Biochemist: The target is MTBMA_c00490, an uncharacterized protein from Methanothermobacter marburgensis, and the binder is a 75-residue minibinder.

Target sequence: MEVFDMKSFLGDEVIVRQSSGYSCGPAALATVLRNLGVHCSEAELAELAGTDESGTTMYGLILAATSKGVSARGVRMEISDLRRNHIAFVRYGDTAHYTVVLSVDDRNITLADPAMGRIRIRRDIFSKIFTGNVLVVEREED

Starting binder: NNYIEINIELTEDQLEDPDLLKLMKILKKVLKEKYGEKNPEFEAIDVLDNTDDSITVHVFLKNGKQYIATFKKKQ

Predicted complex (target, then binder):
């Protein structure tokens, strides 16, 4: 008899959680960099990105990423364009937020969220919070 | 089964434009105060439904316990 893993959506990814209410950008970037094999702390990235009580700009995150030897750029996307390791800019109510895409399928998006951990959410619900702005971070070469 | 069902009625202040972050904070408080979770930490959240009348989430705590919480909007 085969045992079904009812927790299959839990995954095994390491998610860097934000250490403050305004550090979601550096935490999201730390998660993506880790997935790319570049290990640095949320605190180091916050310093490099110029994170303060107002949060972190996408430009700041680009500077932090490039200083760690990876390429980064801001792009506008539809949900269908989202891929693993994209950093999506979203709004939880009035709160601007960065969250990491882990996967997208025909119905759902799975996120590594710096505030809430792993989230699975339907695409139509996600569309209500997604701004269309994405930070794309890529390792240089193969 | 492997989960505990919770129904939460939102207060007037909570009903104004609730977002997932606020709802998870409310759920943590309920878990601590009424369900004996001393320090509830979510490993994963599955957003099951979001309608005009209710929002339903399935949460997996790091301690292995599972809850399905429905936040009901008073109408």
């Amino acid at each position: 008899m085969e045992v079904f893993d009812m927790k299959s959506f839990l995954g095994d990814e390491v998610i860097v959680r934000q250490s403050s209410g305004y550090s979601c950008g550096p935490a999201a970037l730390a998660t993506v960099l880790r997935n790319l094999g570049v290990h640095c702390s949320e605190a180091e990235l916050a310093e490099l990105a110029g994170t303060d009580e107002s949060g972190t700009t996408m430009y700041g995150l680009i500077l932090a990423a490039t200083s760690k030897g990876v390429s980064a750029r801001g792009v506008r996307m539809e949900i269908s364009d989202l891929r693993r390791n994209h950093i999506a800019f979203v709004r939880y109510g009035d709160t601007a937020h960065y969250t990491v895409v882990l996967s997208v399928d025909d119905r759902n998006i799975t996120l590594a969220d710096p505030a809430m951990g792993r989230i699975r959410i339907r695409r139509d619900i996600f569309s209500k919070i997604f701004t269309g702005n994405v930070l794309v971070v890529e390792r240089e070469e193969d | 089964n492997n989960y505990i069902e919770i129904n939460i009625e939102l207060t007037e202040d909570q009903l104004e434009d609730p977002d997932l972050l606020k709802l998870m904070k409310i759920l943590k408080k309920v878990l601590k105060e009424k369900y004996g979770e001393k320090n509830p930490e979510f490993e994963a959240i599955d957003v099951l439904d979001n309608t005009d009348d209710s929002i339903t989430v399935h949460v997996f705590l790091k301690n292995g316990k599972q809850y399905i919480a429905t936040f009901k909007k008073k109408q």

Where do they meet?

Structural biologist: The binder's second strand pairs with a target strand, through backbone hydrogen bonds from binder Ile45 and Val47 to target Arg118 and Arg120. Its second helix lies against target Tyr92, Met116 and Ile119, and its sheet covers target Phe9 and Leu10. All structures and binding outcomes here are computed, and none has been measured. Each trial mutates the best design so far, called the reference.

Biochemist: How would D13E+P18A+D19F change the binder's engagement with the target?

Structural biologist: Predicted engagement is about the same, so the starting design remains the reference. Binder positions 13 and 18 make no lasting contact before or after. Binder Asp19 rests on target Tyr92, whereas Phe19 reaches target Ile125, Lys128 and Ile129. Meanwhile binder Leu20 loses target Met116, which may offset the new packing.

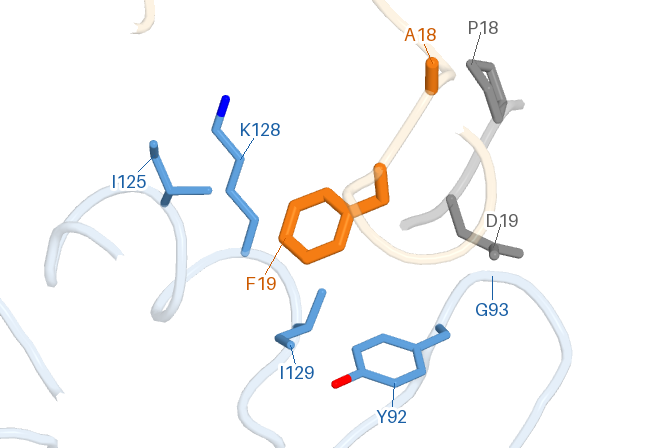
D19F and P18A near target Tyr92, Ile125, Lys128 and Ile129, with old side chains gray, new ones orange and target residues blue. In every panel, a dashed line is a polar contact in that particular model; the description keeps to bonds found in a majority of the models.

Biochemist: Does L21F+N50Y+F60L make this a better binder?

Structural biologist: Yes, it is predicted to, and this becomes the reference. Binder Phe21 keeps leucine's contacts with target Tyr92 and Met116 and adds Thr95, His97 and Ala115. Binder Tyr50, like the asparagine, meets target Ile125. Binder Leu60 keeps target Leu10 but trades Phe9 for Met6 and Lys7. Better hydrophobic fit is plausible, though no single mutation can take the credit.

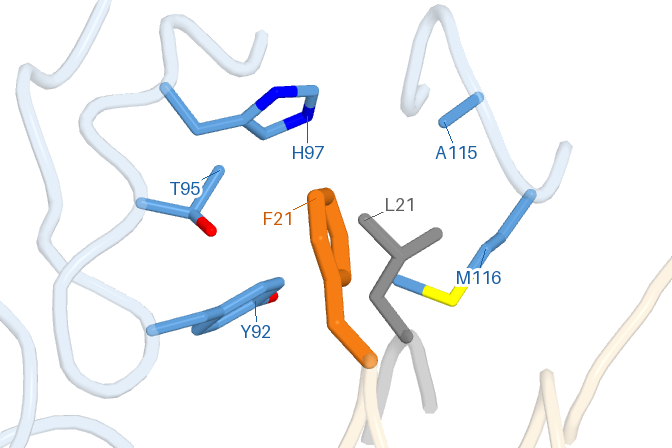
L21F among target Tyr92, Thr95, His97, Ala115 and Met116.

Biochemist: Does F21I weaken binding?

Structural biologist: No, predicted binding looks unaffected, and Phe21 stays. Isoleucine loses target Thr95 but still reaches Tyr92, His97, Ala115 and Met116, suggesting that this patch accepts a sizeable hydrophobic side chain with or without a ring.

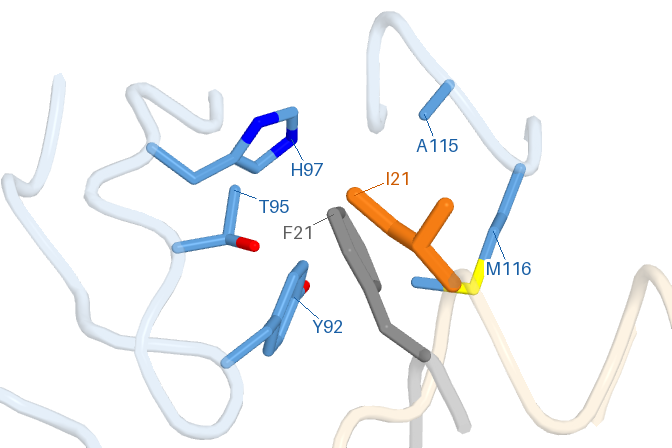
F21I beside target Tyr92, Thr95, His97, Ala115 and Met116.

Biochemist: What is the expected affinity change for P18A?

Structural biologist: A predicted increase, so Ala18 joins the reference. Neither proline nor alanine holds a contact with the target, so contacts don't explain it. Removing proline's constraint might let this binder loop settle differently.

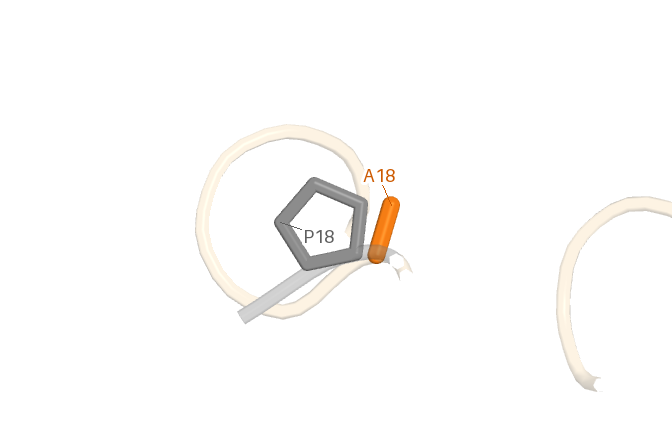
P18A, with no target residue near enough to draw.

Biochemist: What happens to binding when the binder carries F21E+A44Y+L60V?

Structural biologist: Predicted binding deteriorates sharply, and the reference stands. The binder can't be placed reliably, so its new contacts are unknown. Glutamate puts charge where binder Phe21 meets target Tyr92, Ala115 and Met116. Tyrosine may crowd target Phe9, and valine may fall short of target Met6, Lys7 and Leu10. Any could contribute.

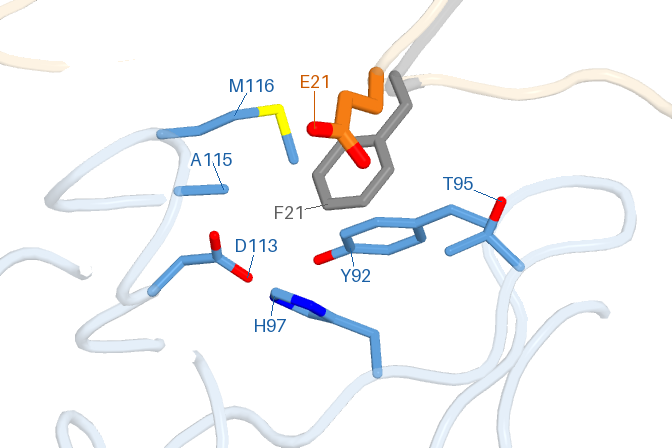
F21E with target Tyr92, His97, Asp113, Ala115 and Met116.

Biochemist: How would Y3M+F42D change engagement?

Structural biologist: It weakens modelled engagement, so neither is kept. Binder Met3 retains tyrosine's contact with target Val3 and adds Asp5. Binder Asp42 keeps the backbone hydrogen bond to target Arg17 and now touches Met116. A carboxylate beside methionine could be costly, as could losing either ring.

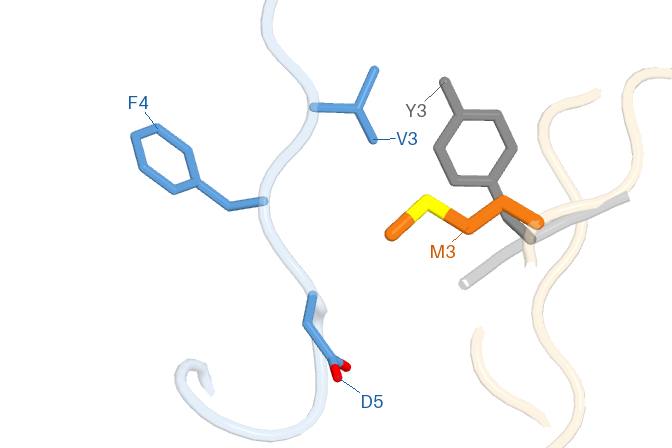
Y3M beside target Val3, Phe4 and Asp5.

Biochemist: Does D46F+D49Q+L60V make it a better binder?

Structural biologist: No, a far worse one by prediction, with no dependable bound arrangement, and it is dropped. D46F removes the binder's salt bridge to target Arg120, while binder Asp49 has no regular partner to lose. L60V shortens the side chain facing target Met6, Lys7 and Leu10. Both trials containing it fare badly, but neither isolates it.

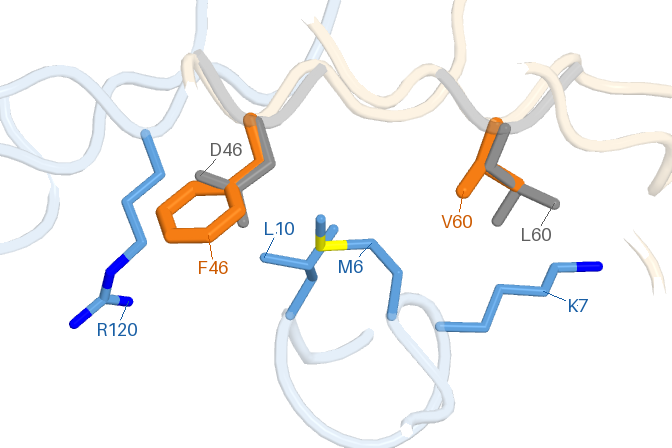
L60V and D46F with target Met6, Lys7, Leu10 and Arg120.

Biochemist: Does E43K weaken binding?

Structural biologist: Yes, the predicted loss is large, so Glu43 stays. Lysine preserves the backbone pairing with target Arg118 but loses glutamate's packing against target Leu10, and binder Phe21 leaves target Tyr92. With target Arg17 and Arg118 nearby, a positive charge is probably unwelcome.

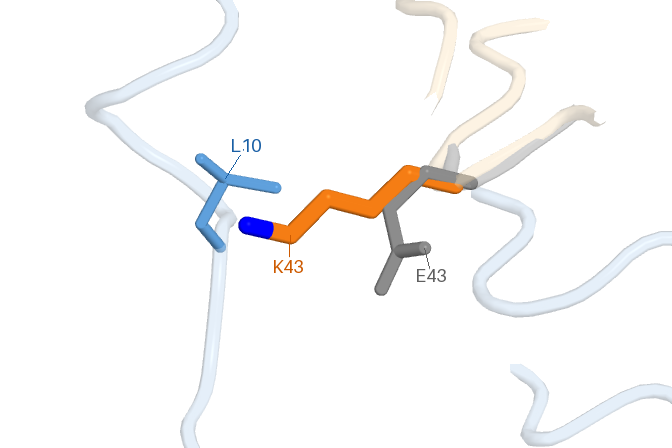
E43K next to target Leu10.

Biochemist: What affinity change is expected for A44S?

Structural biologist: A large computed decrease, so Ala44 stays. Serine still touches target Phe9 and adds Arg118, but binder Phe21 loses target Met116 and binder His58 loses target Met6. Burying a hydroxyl against a phenyl ring may cost more in lost hydration than it returns.

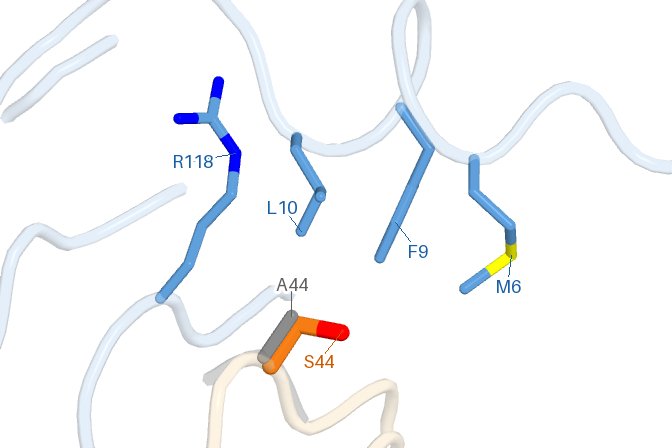
A44S among target Met6, Phe9, Leu10 and Arg118.

Biochemist: What happens to binding with E43Y+L48W+Q66D?

Structural biologist: It is predicted to deteriorate greatly, and the reference holds. Binder Tyr43 keeps the backbone bond to target Arg118 but, like lysine, loses Leu10. Binder position 48 shifts from target Met1 to Phe4. Binder Gln66 hydrogen-bonds to target Asp5 and the Met6 backbone, whereas the shorter aspartate only grazes Met6. The blame can't be divided.

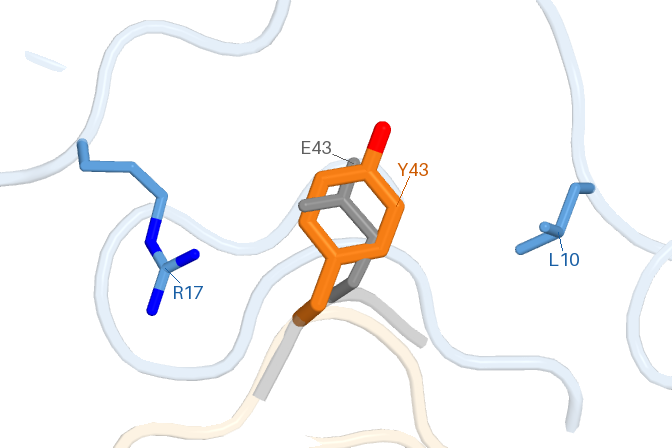
E43Y near target Leu10 and Arg17.

Biochemist: How would F42W change engagement?

Structural biologist: It weakens predicted engagement, so Phe42 stays. Tryptophan keeps the backbone bond to target Arg17 and adds packing with Met116, but neighbouring binder Glu43 loses its backbone bond to target Arg118. The larger ring may disturb the strand pairing.

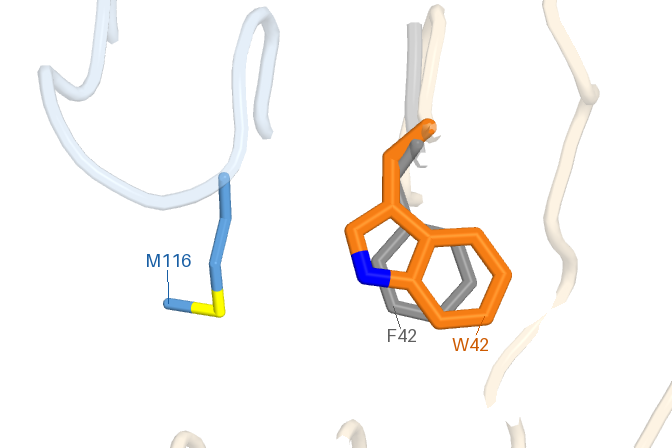
F42W beside target Met116.

Biochemist: Does Q66E make it a better binder?

Structural biologist: No, predicted binding is much the same, and the reference is unchanged. Glutamine's hydrogen bonds to target Asp5 and Met6 disappear, and glutamate sits near the like charge of Asp5. Those bonds apparently add little, perhaps because water can replace them.

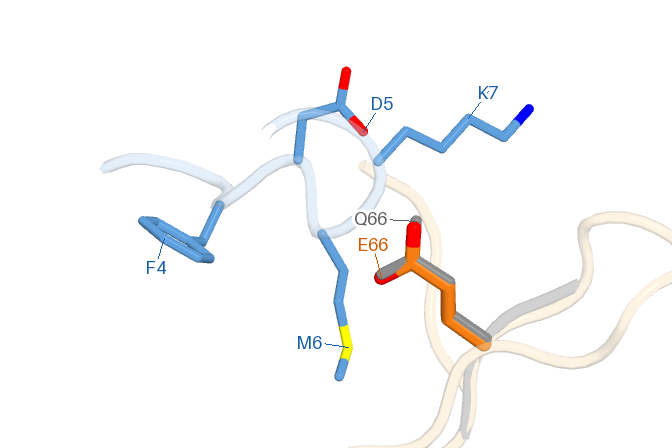
Q66E near target Phe4, Asp5, Met6 and Lys7.

Biochemist: Does D19T weaken binding?

Structural biologist: Yes, slightly, in the prediction, so it isn't kept. Threonine still rests on target Tyr92 but lacks aspartate's hydrogen bond to the target Gly93 backbone. That loss, with no new packing at this position, may explain the dip.

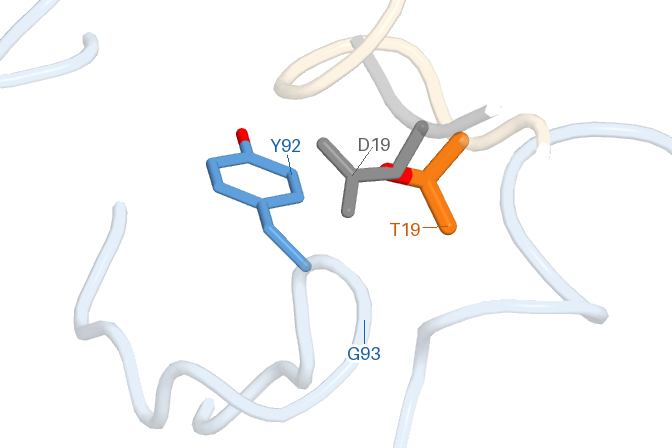
D19T beside target Tyr92 and Gly93.

Biochemist: What is the expected affinity change for V47I+L60F?

Structural biologist: A predicted decrease, so both are dropped. Binder Ile47 matches valine's backbone bond to target Arg120 and its packing with Ile121. Binder Phe60 exchanges target Lys7 for Phe9, while binder His58 loses target Met6. This fits a preference for leucine at 60, though the extra bulk at 47 could also matter.

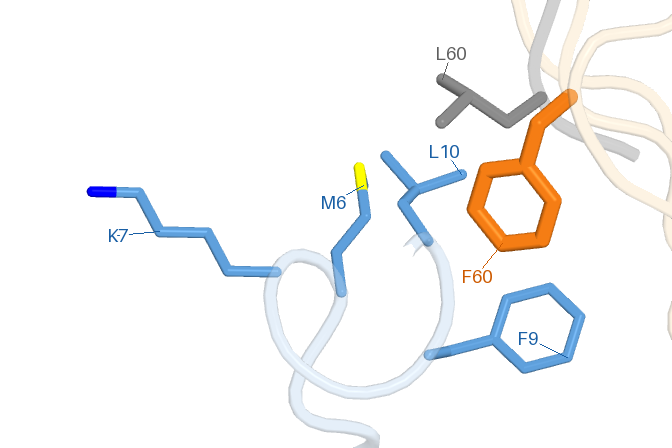
L60F among target Met6, Lys7, Phe9 and Leu10.

Biochemist: What happens to binding when the binder carries Y50Q+H58Y?

Structural biologist: Modelled binding deteriorates, and the reference stays. Binder Gln50 keeps target Ile125 and adds a hydrogen bond to Arg122. Binder position 58 moves from target Val3 and Met6 to Phe4 and Phe9. Binder Tyr3 and Phe21 lose target Val3 and Met116 respectively, which may outweigh the gains.

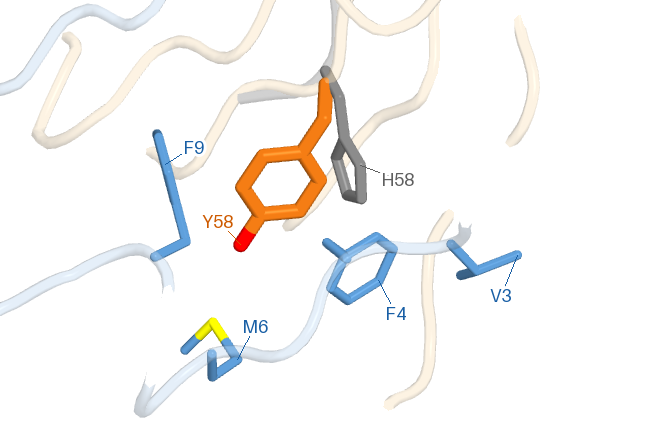
H58Y with target Val3, Phe4, Met6 and Phe9.

Biochemist: How would I45D+H58L+Q66D change engagement?

Structural biologist: It greatly weakens predicted engagement, leaving no trustworthy complex, and is discarded. In the reference, binder Ile45 lies against target Met116 and Ile119, binder His58 against target Val3 and Met6, and binder Gln66 against target Asp5 and Met6. Burying aspartate at 45, within the paired strand, is a plausible cause, but it isn't isolated.

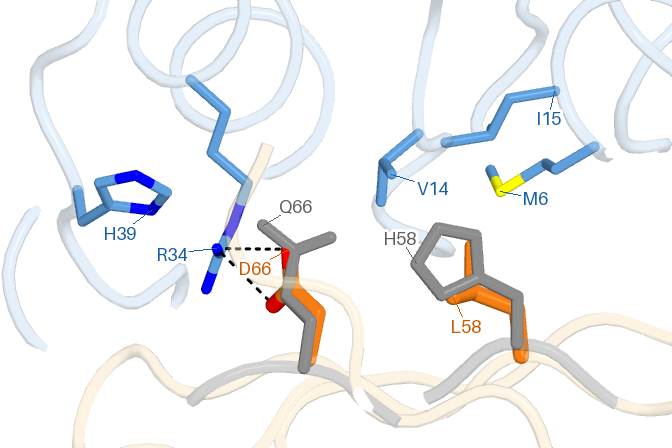
Q66D and H58L, with the old binder laid onto the new pose, near target Met6, Val14, Ile15, Arg34 and His39.

Biochemist: Does Y3K+L20Y make it a better binder?

Structural biologist: No, it is predicted to be far worse, and neither is kept. Binder Lys3 trades packing with target Val3 for a hydrogen bond to the Phe4 backbone. Binder Tyr20 keeps target Ile119 but moves from Met116 to Ile121, which binder Val47 loses. The ring may be displacing that strand contact.

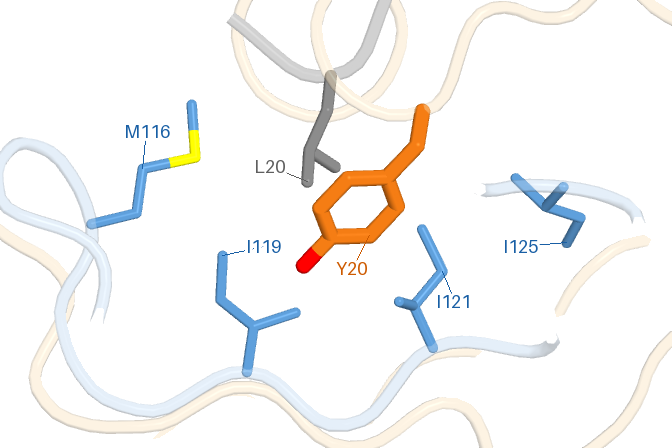
L20Y among target Met116, Ile119, Ile121 and Ile125.

Biochemist: Does D19F+Q66E weaken binding?

Structural biologist: No, it strengthens predicted binding and becomes the reference. Binder Phe19 gives up the hydrogen bond to target Gly93, keeps Tyr92 and adds Ile125 and Ile129, a hydrophobic surface suited to a ring. Binder Glu66 loses glutamine's hydrogen bonds but still touches target Met6, near Asp5. Since Q66E alone is about neutral, Phe19 probably drives the gain. Its benefit may depend on context, since the first trial also contains it and stays level.

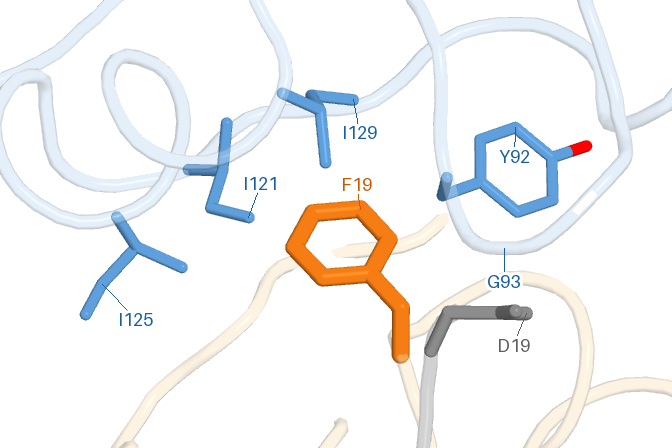
D19F with target Tyr92, Gly93, Ile121, Ile125 and Ile129.

Biochemist: Which design is best overall?

Structural biologist: That one, carrying P18A+D19F+L21F+N50Y+F60L+Q66E. It is predicted to bind far better than the start, with a confidently modelled interface.

Final binder: NNYIEINIELTEDQLEDAFLFKLMKILKKVLKEKYGEKNPEFEAIDVLDYTDDSITVHVLLKNGKEYIATFKKKQ

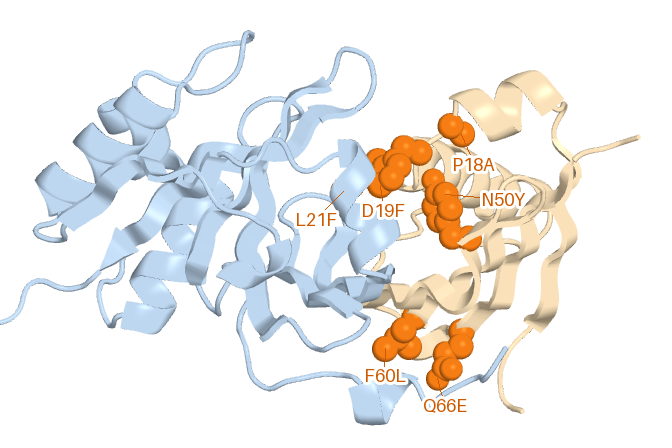
The final complex, with the target pale blue, the binder pale orange and side chains that differ from the start as orange spheres.

Biochemist: So what does this target want from a binder?

Structural biologist: The predictions favor a paired strand flanked by hydrophobic packing. Binder positions 43, 45 and 47 supply backbone bonds to target Arg118 and Arg120. Along that binder strand, Glu43 and Ala44 have the clearest support from single mutations. Hydrophobic Ile45 and salt-bridging Asp46 also look important, though that evidence comes from combinations.

On one flank, they favor binder Ala18 in the loop, Phe19 against target Tyr92, Ile125 and Ile129, leucine at binder position 20, and phenylalanine or isoleucine at 21. On the other, the best design sets binder Leu60 against target Met6 and Leu10, while binder position 66 accepts glutamine or glutamate.

They disfavor lysine at binder position 43, serine at 44 and tryptophan at 42, and, less certainly, negative charge at 21 or 45 and valine at 60. Extra contacts seem to help little when they unsettle the strand pairing or the packing around it.